# Fitting a minibinder to a CHC2 zinc finger protein

The surface this binder covers is a patch of short strands and loops, where tryptophan, valine and methionine side chains lie beside positive charges and exposed backbone. It belongs to a zinc finger CHC2-type domain-containing protein from Burkholderiales, and the sequence may be just one domain of it.

Target: MGFERSHLPDPLAYFESQGLIPTGRGKWRTAACTFHGGSDSMRINLDTGGYVCMAGCGASGGDVLAYHMDAHGLEFVEAAKDLGAWVEDGKPNPQHKPTPISARAALQVLTEESNLVAITAAGLADGKALTKDDRLRLLVAANRIARVSEVFA

Starting 90-residue minibinder: DEEEKKQLEKDLEKFFRSAVTDLKEAKNSKIGSEKGKKALILSLAASFLRNLKSQKKVFKNQDDFSKEWIDRLFDKYLKKFEKELEKILA

Co-folded model of the target and the binder:
């Protein structure tokens, strides 16, 4: 036996446990994006656990398992065990350490975010003020780099 | 429902405008080689397209909206972005 989707936690309870405060009405709720720090850019589906950051930081997934993997740097089996959805002989294993992302994925993140930082720095060197959008995108870059760095530290 | 559709349209318009702004700033930078600027522009475009595809997949798989409506909405922004990218690279 292995992954049991029916054992995944309720999306509302799960997202609240992760520090999100869903607002609004209906199935699609609004929350702060925990990935890049946006105040109201995350959309979450309370029926399925689907999530997506509409500010384009790259955070998206189809259920709470995907969120747990993405938010904590966990591989599939580790995240499923953390959420109580990996059924073995006996009880689910409630805890696993984060699994590193691949070096290839990490280098892609660093390359893309470094290029953005370089062009923004060039504008600052010319005396250009940062726009609100520039600052948001830099926060995304910093958070992505920080998460990769923590995994490989 | 109708409010959720309006919110998605607003979100996509904001995302699109932000992405186009990023392309223009990369093109207009006074620092970096022209080859480096082109590489950055293409990287930013790839990021937008990757995010748009991921967002589309999430909304299409959740059954809260018509799949046809989602396709039309996201294809609209794909085409709008491709036109802006062509102008930037011209």
């Amino acid at each position: 036996m292995g992954f049991e989707r029916s054992h995944l936690p309720d999306p509302l309870a799960y997202f609240e446990s992760q520090g999100l405060i869903p607002t609004g009405r209906g199935k699609w709720r609004t929350a702060a994006c925990t990935f890049h720090g946006g105040s109201d850019s995350m959309r979450i589906n309370l029926d399925t656990g689907g999530y997506v950051c509409m500010a384009g930081c790259g955070a998206s997934g189809g259920d709470v398992l995907a969120y747990h993997m993405d938010a904590h740097g966990l591989e599939f089996v580790e995240a499923a065990k953390d959420l109580g959805a990996w059924v073995e002989d006996g009880k689910p294993n409630p805890q696993h350490k984060p699994t590193p992302i691949s070096a290839r994925a990490a280098l892609q993140v660093l390359t893309e975010e470094s290029n953005l930082v370089a062009i923004t720095a060039a504008g600052l060197a010319d005396g250009k003020a940062l726009t609100k959008d520039d600052r948001l995108r830099l926060l995304v870059a910093a958070n992505r780099i920080a998460r990769v760095s923590e995994v490989f530290a | 429902d109708e409010e959720e559709k309006k919110q998605l349209e607003k979100d996509l318009e904001k995302f699109f405008r932000s992405a186009v702004t990023d392309l223009k700033e990369a093109k207009n930078s006074k620092i970096g080689s022209e080859k480096g600027k082109k590489a950055l522009i293409l990287s930013l475009a790839a990021s937008f397209l990757r995010n748009l595809k991921s967002q589309k997949k999430v909304f299409k798989n959740q059954d809260d909206f018509s799949k046809e409506w989602i396709d039309r909405l996201f294809d609209k922004y794909l085409k709008k972005f491709e036109k802006e990218l062509e102008k930037i690279l011209a």

All structures and binding outcomes here are computed predictions, with nothing measured. Each candidate adds mutations to the baseline, the best design so far, and is compared with it. Mutated residues always belong to the binder, and the partners they touch belong to the target.

## The strands and neighbouring loops

The first candidate has asparagine in place of Gln7, threonine in place of Asn51 and leucine in place of Gln62. The modelled interface deteriorates sharply, leaving no reliable pose. In the baseline, Gln7 only grazes the target's Arg43, but Asn51 hydrogen-bonds to the backbone of Gly56 and Gly58, and Gln62 to Asn45 and Thr48. Leucine's side chain cannot make such bonds and threonine has less reach, so either could be responsible.

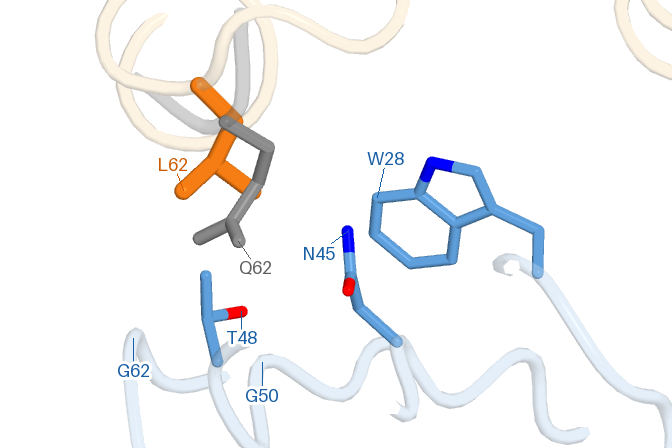
Leucine in place of Gln62, overlaid on the baseline pose near target Trp28, Asn45 and Thr48, with the old side chain gray, the new one orange and the target blue. In every panel, a dashed line is a polar contact in that particular model; a bond that most other predictions lack is treated as absent in the text.

With methionine in place of Gln7, phenylalanine in place of Leu40 and histidine in place of Phe59, the design is far inferior by the score. No dependable placement emerges. Leu40 is marginal to the interface, whereas Phe59, on the second helix, rests against the target's Trp28, Val52 and Met54. A more polar ring plausibly suits that greasy patch poorly.

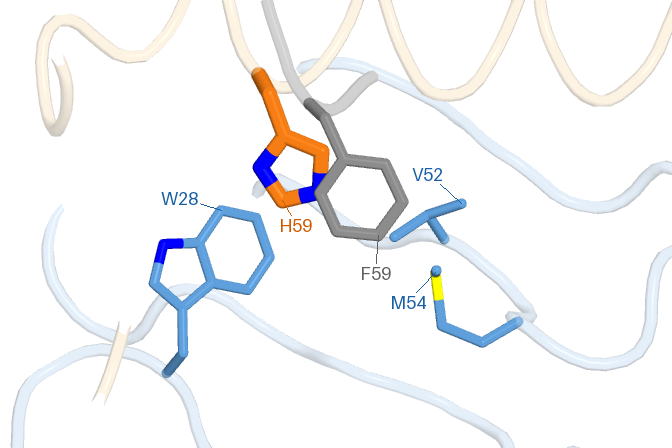
Histidine in place of Phe59, with target Trp28, Val52 and Met54.

Next come tyrosine in place of both Asp11 and Leu40, and serine in place of Asn51. The modelled interface deteriorates severely, and the binder's position is uncertain. Tyrosine removes the charge that lets Asp11, on the first helix, form a salt bridge with the target's Arg43. Serine may also be too short for Asn51's backbone bonds.

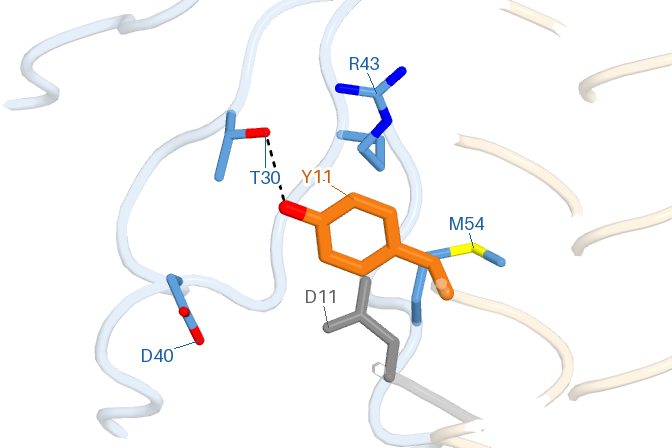
Tyrosine in place of Asp11, with target Thr30, Asp40, Arg43 and Met54.

Phenylalanine in place of Gly32, methionine in place of Gln55 and aspartate in place of Gln62 together improve the modelled interface. Phe32 gives a previously unengaged binder loop a contact with the target's Ala118. Met55 gives up glutamine's bond to the Cys53 backbone but still lies against Val52 and Met54, a natural setting for a nonpolar chain. Asp62 trades the bond to Thr48 for a salt bridge with Lys27, while keeping the bond to Asn45. Any of these could contribute, and all three enter the baseline.

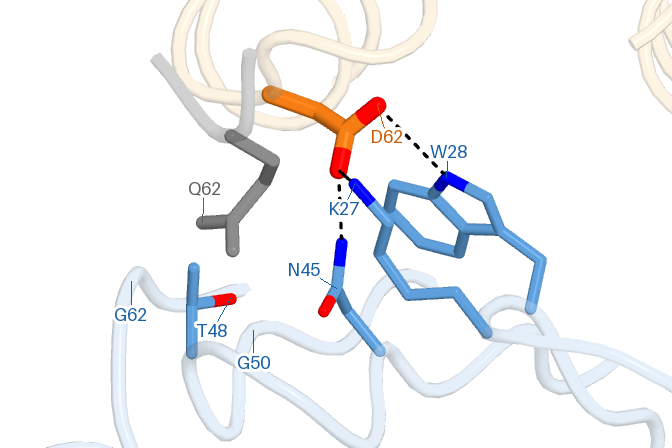
Aspartate in place of Gln62, with target Lys27, Trp28, Asn45 and Thr48.

A candidate with valine in place of Asp11 and threonine in place of Arg50 is much inferior by the score, and has no credible pose. Both mutations remove a charge that pairs with the target: Asp11 with Arg43, and Arg50 with Glu112. Their separate costs cannot be told apart.

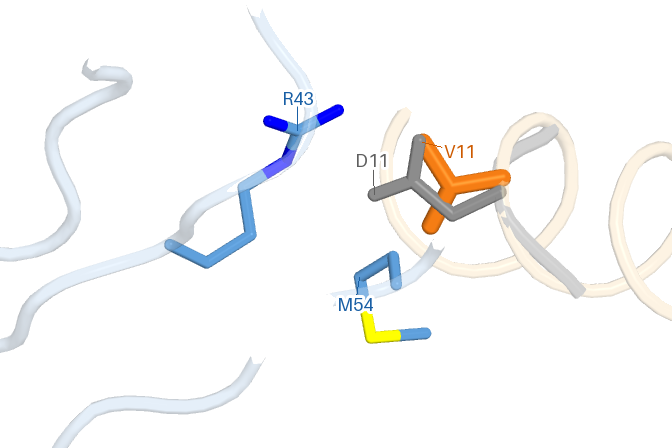
Valine in place of Asp11, overlaid on the baseline pose beside target Arg43 and Met54.

## The second helix and the edges of the site

Tyrosine in place of Asp22, glycine in place of Leu44 and alanine in place of Val58 make the modelled interface deteriorate badly. Tyr22 adds the target's Leu116 to an existing contact with Ile119. However, Gly44 loses leucine's packing on Asn115 and Ile119, and Ala58 keeps Val52 but no longer reaches Trp28. Thinner packing is a likely cause, and glycine may also loosen the binder's helix.

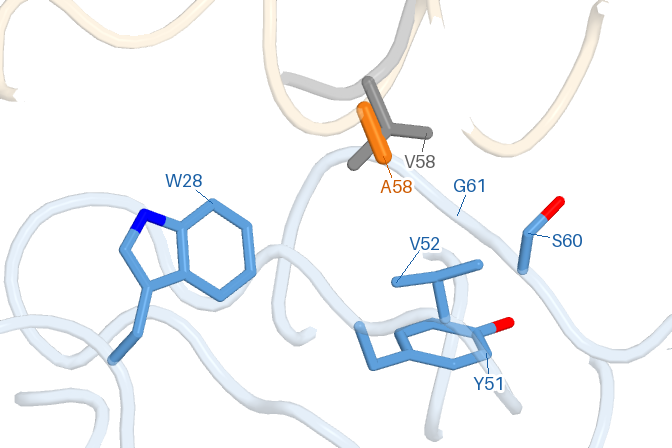
Alanine in place of Val58, with target Trp28, Tyr51 and Val52.

With leucine in place of Glu25, threonine in place of Arg50 and tryptophan in place of Asn51, the score marks the candidate as far inferior. The model cannot settle on a pose. The mutations remove Glu25's salt bridge with the target's Lys128 and Arg50's with Glu112. They also put a bulky ring where a small amide fits against the backbone of Gly56 and Gly58, which probably leaves little room.

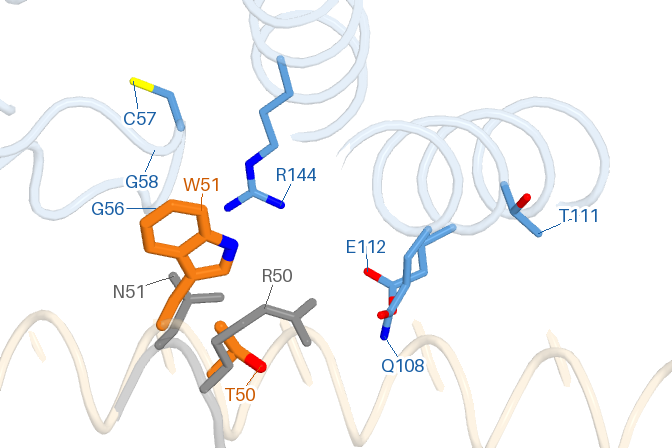
Tryptophan in place of Asn51 and threonine in place of Arg50, with target Gly56, Gly58, Gln108 and Glu112.

Isoleucine in place of both Leu12 and Phe65, with asparagine in place of Asp22, leaves the modelled interface about level. Asn22 still touches the target's Ile119, Ile12 only brushes Met54, and Ile65 drops phenylalanine's contact with Trp28. Those lost contacts seem dispensable here, and the baseline stands.

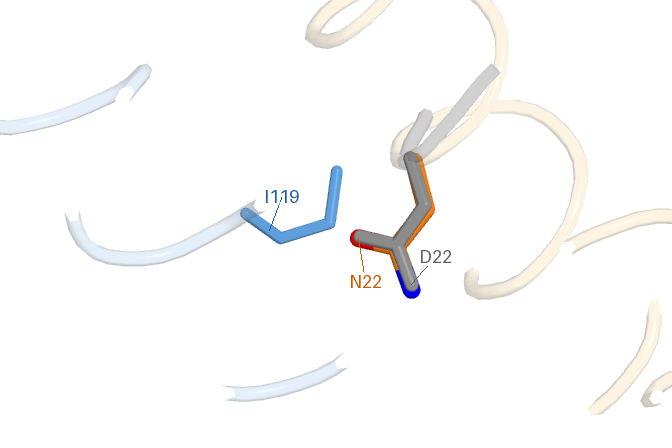
Asparagine in place of Asp22, beside target Ile119.

## Around the target's Trp28

Aspartate in place of Glu4 and tyrosine in place of Phe59 yield a design that is superior by the score. Both new residues lie against the target's Trp28. Yet Asp4 loses glutamate's hydrogen bond to that residue's backbone, and Tyr59 lacks phenylalanine's contacts with Val52 and Met54. The contacts do not explain the gain, but both mutations are carried forward.

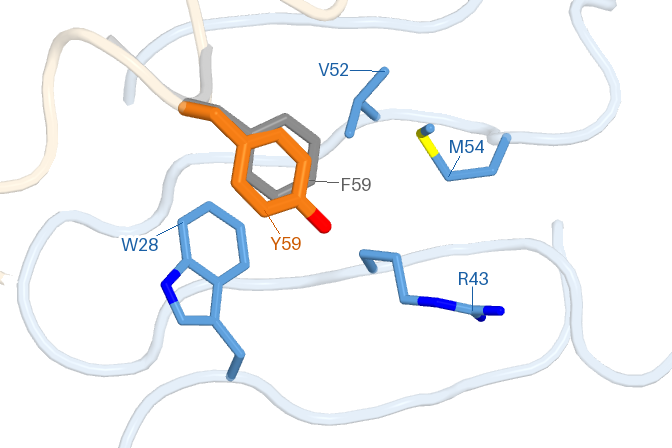
Tyrosine in place of Phe59, with target Trp28, Arg43, Val52 and Met54.

The modelled interface deteriorates with glutamate in place of Leu44 and leucine in place of Asn51. The binder shifts, and Glu44 merely skims the target's Thr131 and Lys132, where leucine had rested on Asn115 and Ile119. Leu51 still touches Gly56 but loses the hydrogen bonds to Gly56, Gly58 and Glu112. Leucine is close to asparagine in size, which suggests that filling this space is not enough.

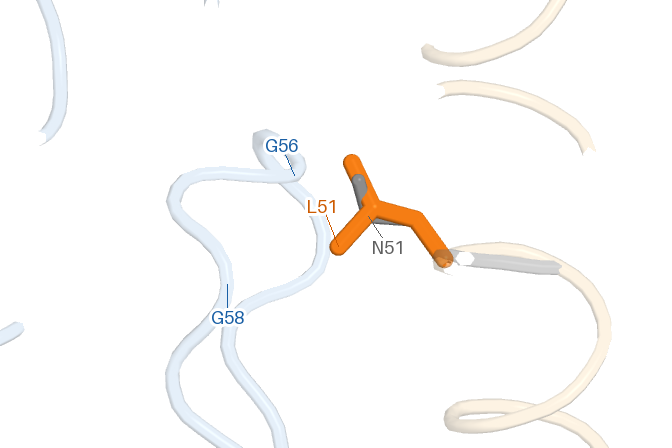
Leucine in place of Asn51 near target Gly56 and Gly58, with the baseline overlaid on the new pose.

Leucine in place of Ser47, tryptophan in place of Tyr59 and asparagine in place of Asp62 are together far inferior by the score. Trp59 spreads beyond the target's Trp28 to Arg43, Val52 and Met54. Meanwhile Leu47 loses serine's bond to Glu112, and Asn62 loses both the Lys27 salt bridge and the Asn45 bond. Broader packing apparently fails to repay those polar losses, or the larger ring may itself disturb the fit.

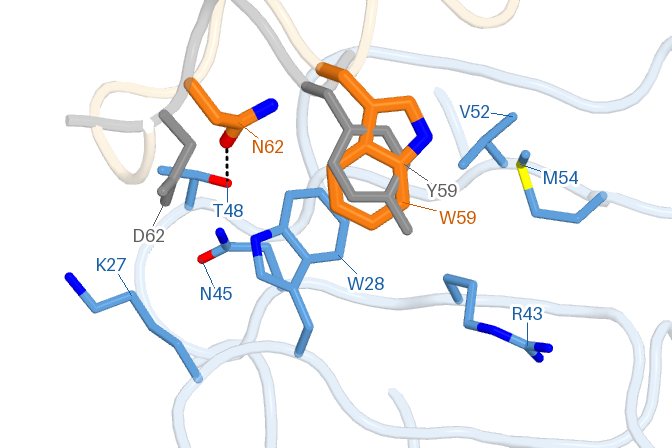
Tryptophan in place of Tyr59 and asparagine in place of Asp62, with target Lys27, Trp28, Arg43, Asn45, Val52 and Met54.

Another candidate carries tyrosine in place of Glu3, phenylalanine in place of Asp11 and tryptophan in place of Val58. Its modelled interface deteriorates drastically, with no trustworthy pose. Neutral rings cannot reproduce the salt bridges from Glu3 to the target's Arg25 and from Asp11 to Arg43. Tryptophan may also crowd the spot where valine fits against Trp28, Tyr51 and Val52.

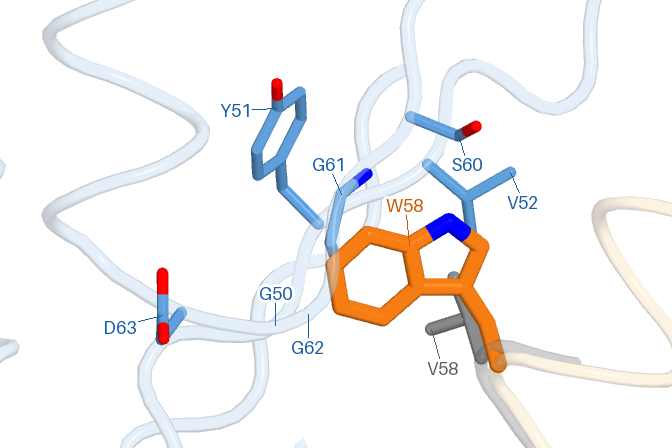
Tryptophan in place of Val58, overlaid on the baseline pose near target Tyr51, Val52, Ser60 and Gly61.

## The first helix and the outer contacts

Methionine in place of Gln7, asparagine in place of Asp22 and isoleucine in place of Glu25 score much like the baseline. Met7 settles against the target's Trp28 and Arg43, and Asn22 stays on Ile119. Ile25 touches Ile119 and Ala122 but gives up glutamate's links to Gly123 and Lys128, and the binder's Glu3 parts from Arg25. Gains and losses may cancel, and nothing is kept.

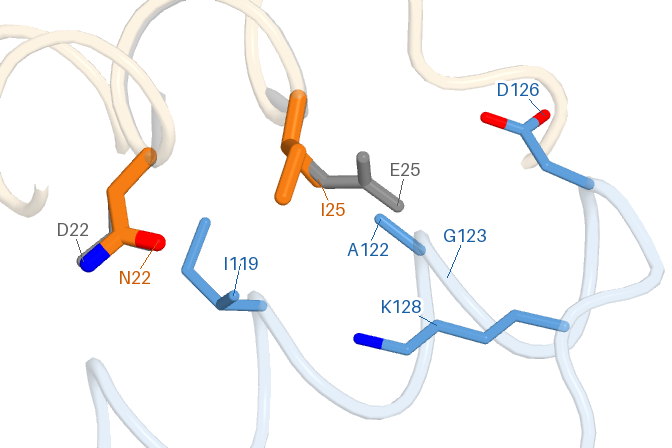
Isoleucine in place of Glu25 and asparagine in place of Asp22, with target Ile119, Ala122, Gly123 and Lys128.

The modelled interface is also essentially unchanged with proline in place of Lys30, tryptophan in place of Phe32 and tyrosine in place of Ser54. Neither new loop residue holds a steady contact, so the packing on the target's Ala118 goes. Tyr54 lies against Gly58 and Ser60, where serine only grazed Ser60. The binder's loop appears tolerant, and the baseline remains.

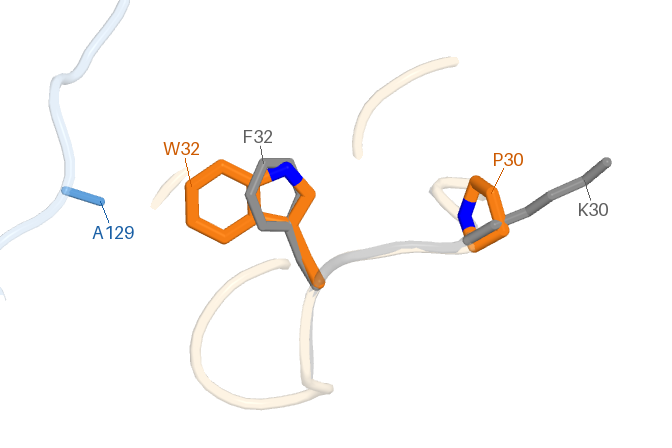
Tryptophan in place of Phe32 and proline in place of Lys30 near target Ala129, with the baseline overlaid on the new pose.

With methionine in place of Gln7, threonine in place of Leu40 and glycine in place of Asn61, the modelled interface improves. Met7's flexible, nonpolar chain lies against the target's Trp28 and Arg43. Thr40 leaves Ala118 and only skims Thr131, while Gly61 hardly touches the target.

The pose also shifts. The binder's Ser47 and Arg50 release the target's Glu112, Ser47 bonds to Asp133 instead, Asp22 pairs with Lys132, and Phe32 meets Ala129. Met7 has already appeared without a net gain, so the benefit may lie in the combination or the new placement. All three mutations join the baseline.

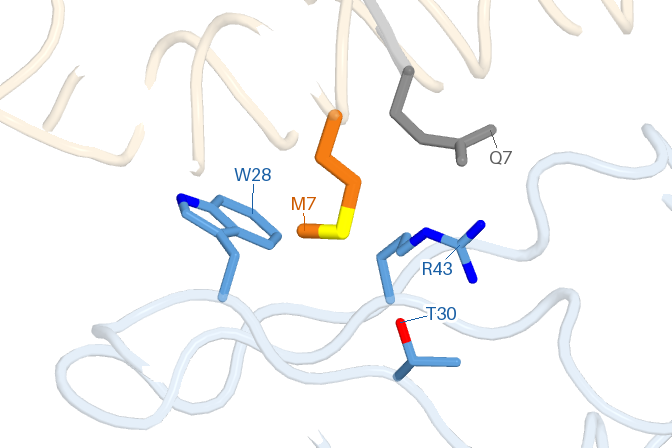
Methionine in place of Gln7, with target Trp28, Thr30 and Arg43.

Isoleucine in place of Glu25, leucine in place of Lys38 and alanine in place of Ser54 make no appreciable difference to the score. Ile25 gains a contact with the target's Asp133, a poor chemical match for a hydrocarbon. Position 38 still has no steady partner, and position 54 still just brushes Ser60. These positions seem peripheral, and the mutations are dropped.

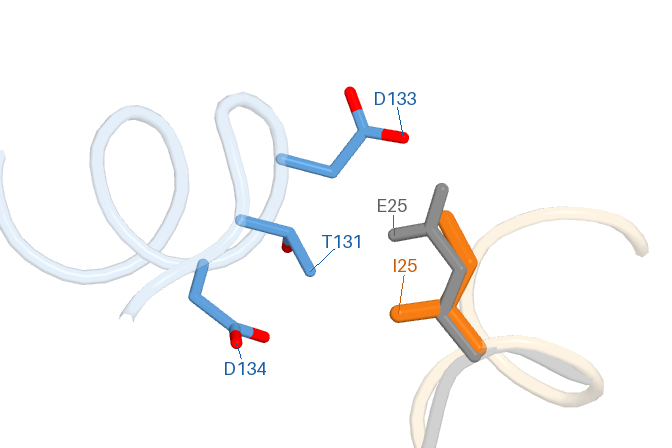
Isoleucine in place of Glu25 near target Thr131, Asp133 and Asp134, with the baseline overlaid on the new pose.

## The charged rim and the aromatic contacts

Tyrosine in place of Phe15, glutamine in place of Asp22 and asparagine in place of Asp62 give a candidate inferior by the score. Tyr15 preserves the packing on the target's Ala55 and Gly56. The neutral amides, though, forfeit the salt bridges from position 22 to Lys132 and from position 62 to Lys27, and the binder shifts. Charge at position 22 seemed optional beside Ile119, but may matter now that its neighbour is a lysine.

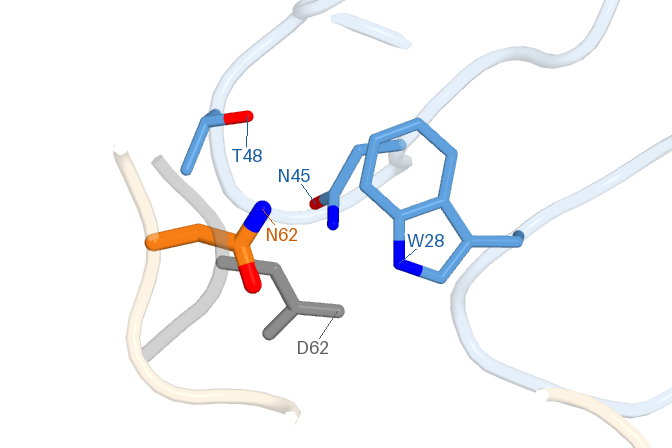
Asparagine in place of Asp62 near target Trp28, Asn45 and Thr48, with the baseline overlaid on the new pose.

Isoleucine in place of Arg50 and leucine in place of Tyr59 cause a steep deterioration of the modelled interface. Arg50 only grazes the target's Asp133 in this baseline, and Ile50 has no steady contact. Leu59 still touches Trp28, but the pose moves, separating Met7 from Trp28, Asp22 from Lys132 and Phe32 from Ala129. Tyrosine's ring or arginine's charge may help orient the binder, though the local contacts do not show how.

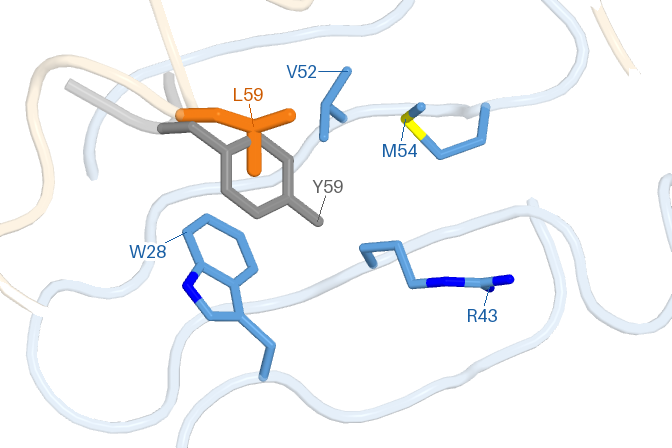
Leucine in place of Tyr59, with target Trp28, Arg43, Val52 and Met54.

## What the target asks of a binder

The best design is the baseline carrying Asp4, Met7, Phe32, Thr40, Met55, Tyr59, Gly61 and Asp62. It is far superior to the start by the score, and its interface is predicted with confidence.

Best design: DEEDKKMLEKDLEKFFRSAVTDLKEAKNSKIFSEKGKKATILSLAASFLRNLKSMKKVYKGDDDFSKEWIDRLFDKYLKKFEKELEKILA

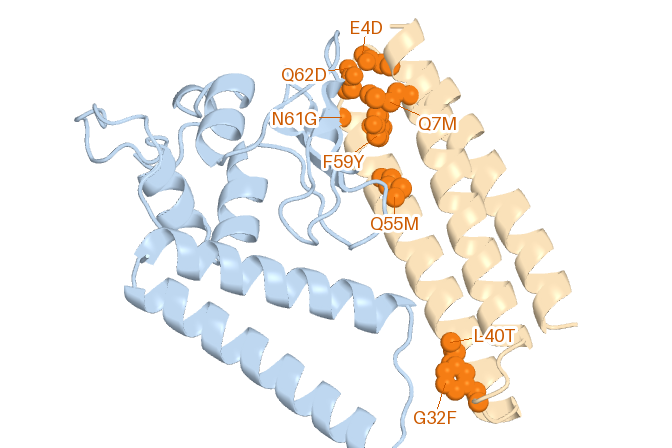
The whole complex, with the target pale blue, the binder pale orange and side chains that differ from the start as orange spheres.

Since mutations always come in groups, the lessons for single positions are inferences. The predictions favor close, moderately sized packing over the target's Trp28, Val52 and Met54, supplied by the binder's Met7, Met55, Val58 and Tyr59, with Phe15 covering the adjacent Ala55 and Gly56. Tyrosine or phenylalanine suits position 59, whereas candidates with histidine, leucine or tryptophan there fare poorly, as do those that shrink or enlarge Val58.

Around that core, the predictions favor acidic binder residues facing the target's positive charges, especially Asp11 at Arg43 and Asp62 at Lys27. Asp22 at Lys132 and the small polar Ser47 at Asp133 secure the outer edge. Asn51 supplies a compact amide for the backbone of Gly56 and Gly58. Every candidate that replaces Asp11, Asn51, Asp62 or, less explicably, Arg50 is inferior by the score, so the models argue for leaving them alone. Binder positions 25, 30, 38 and 54 look more forgiving. Above all, the predictions warn against trading a well-placed charge or hydrogen bond for extra hydrophobic bulk.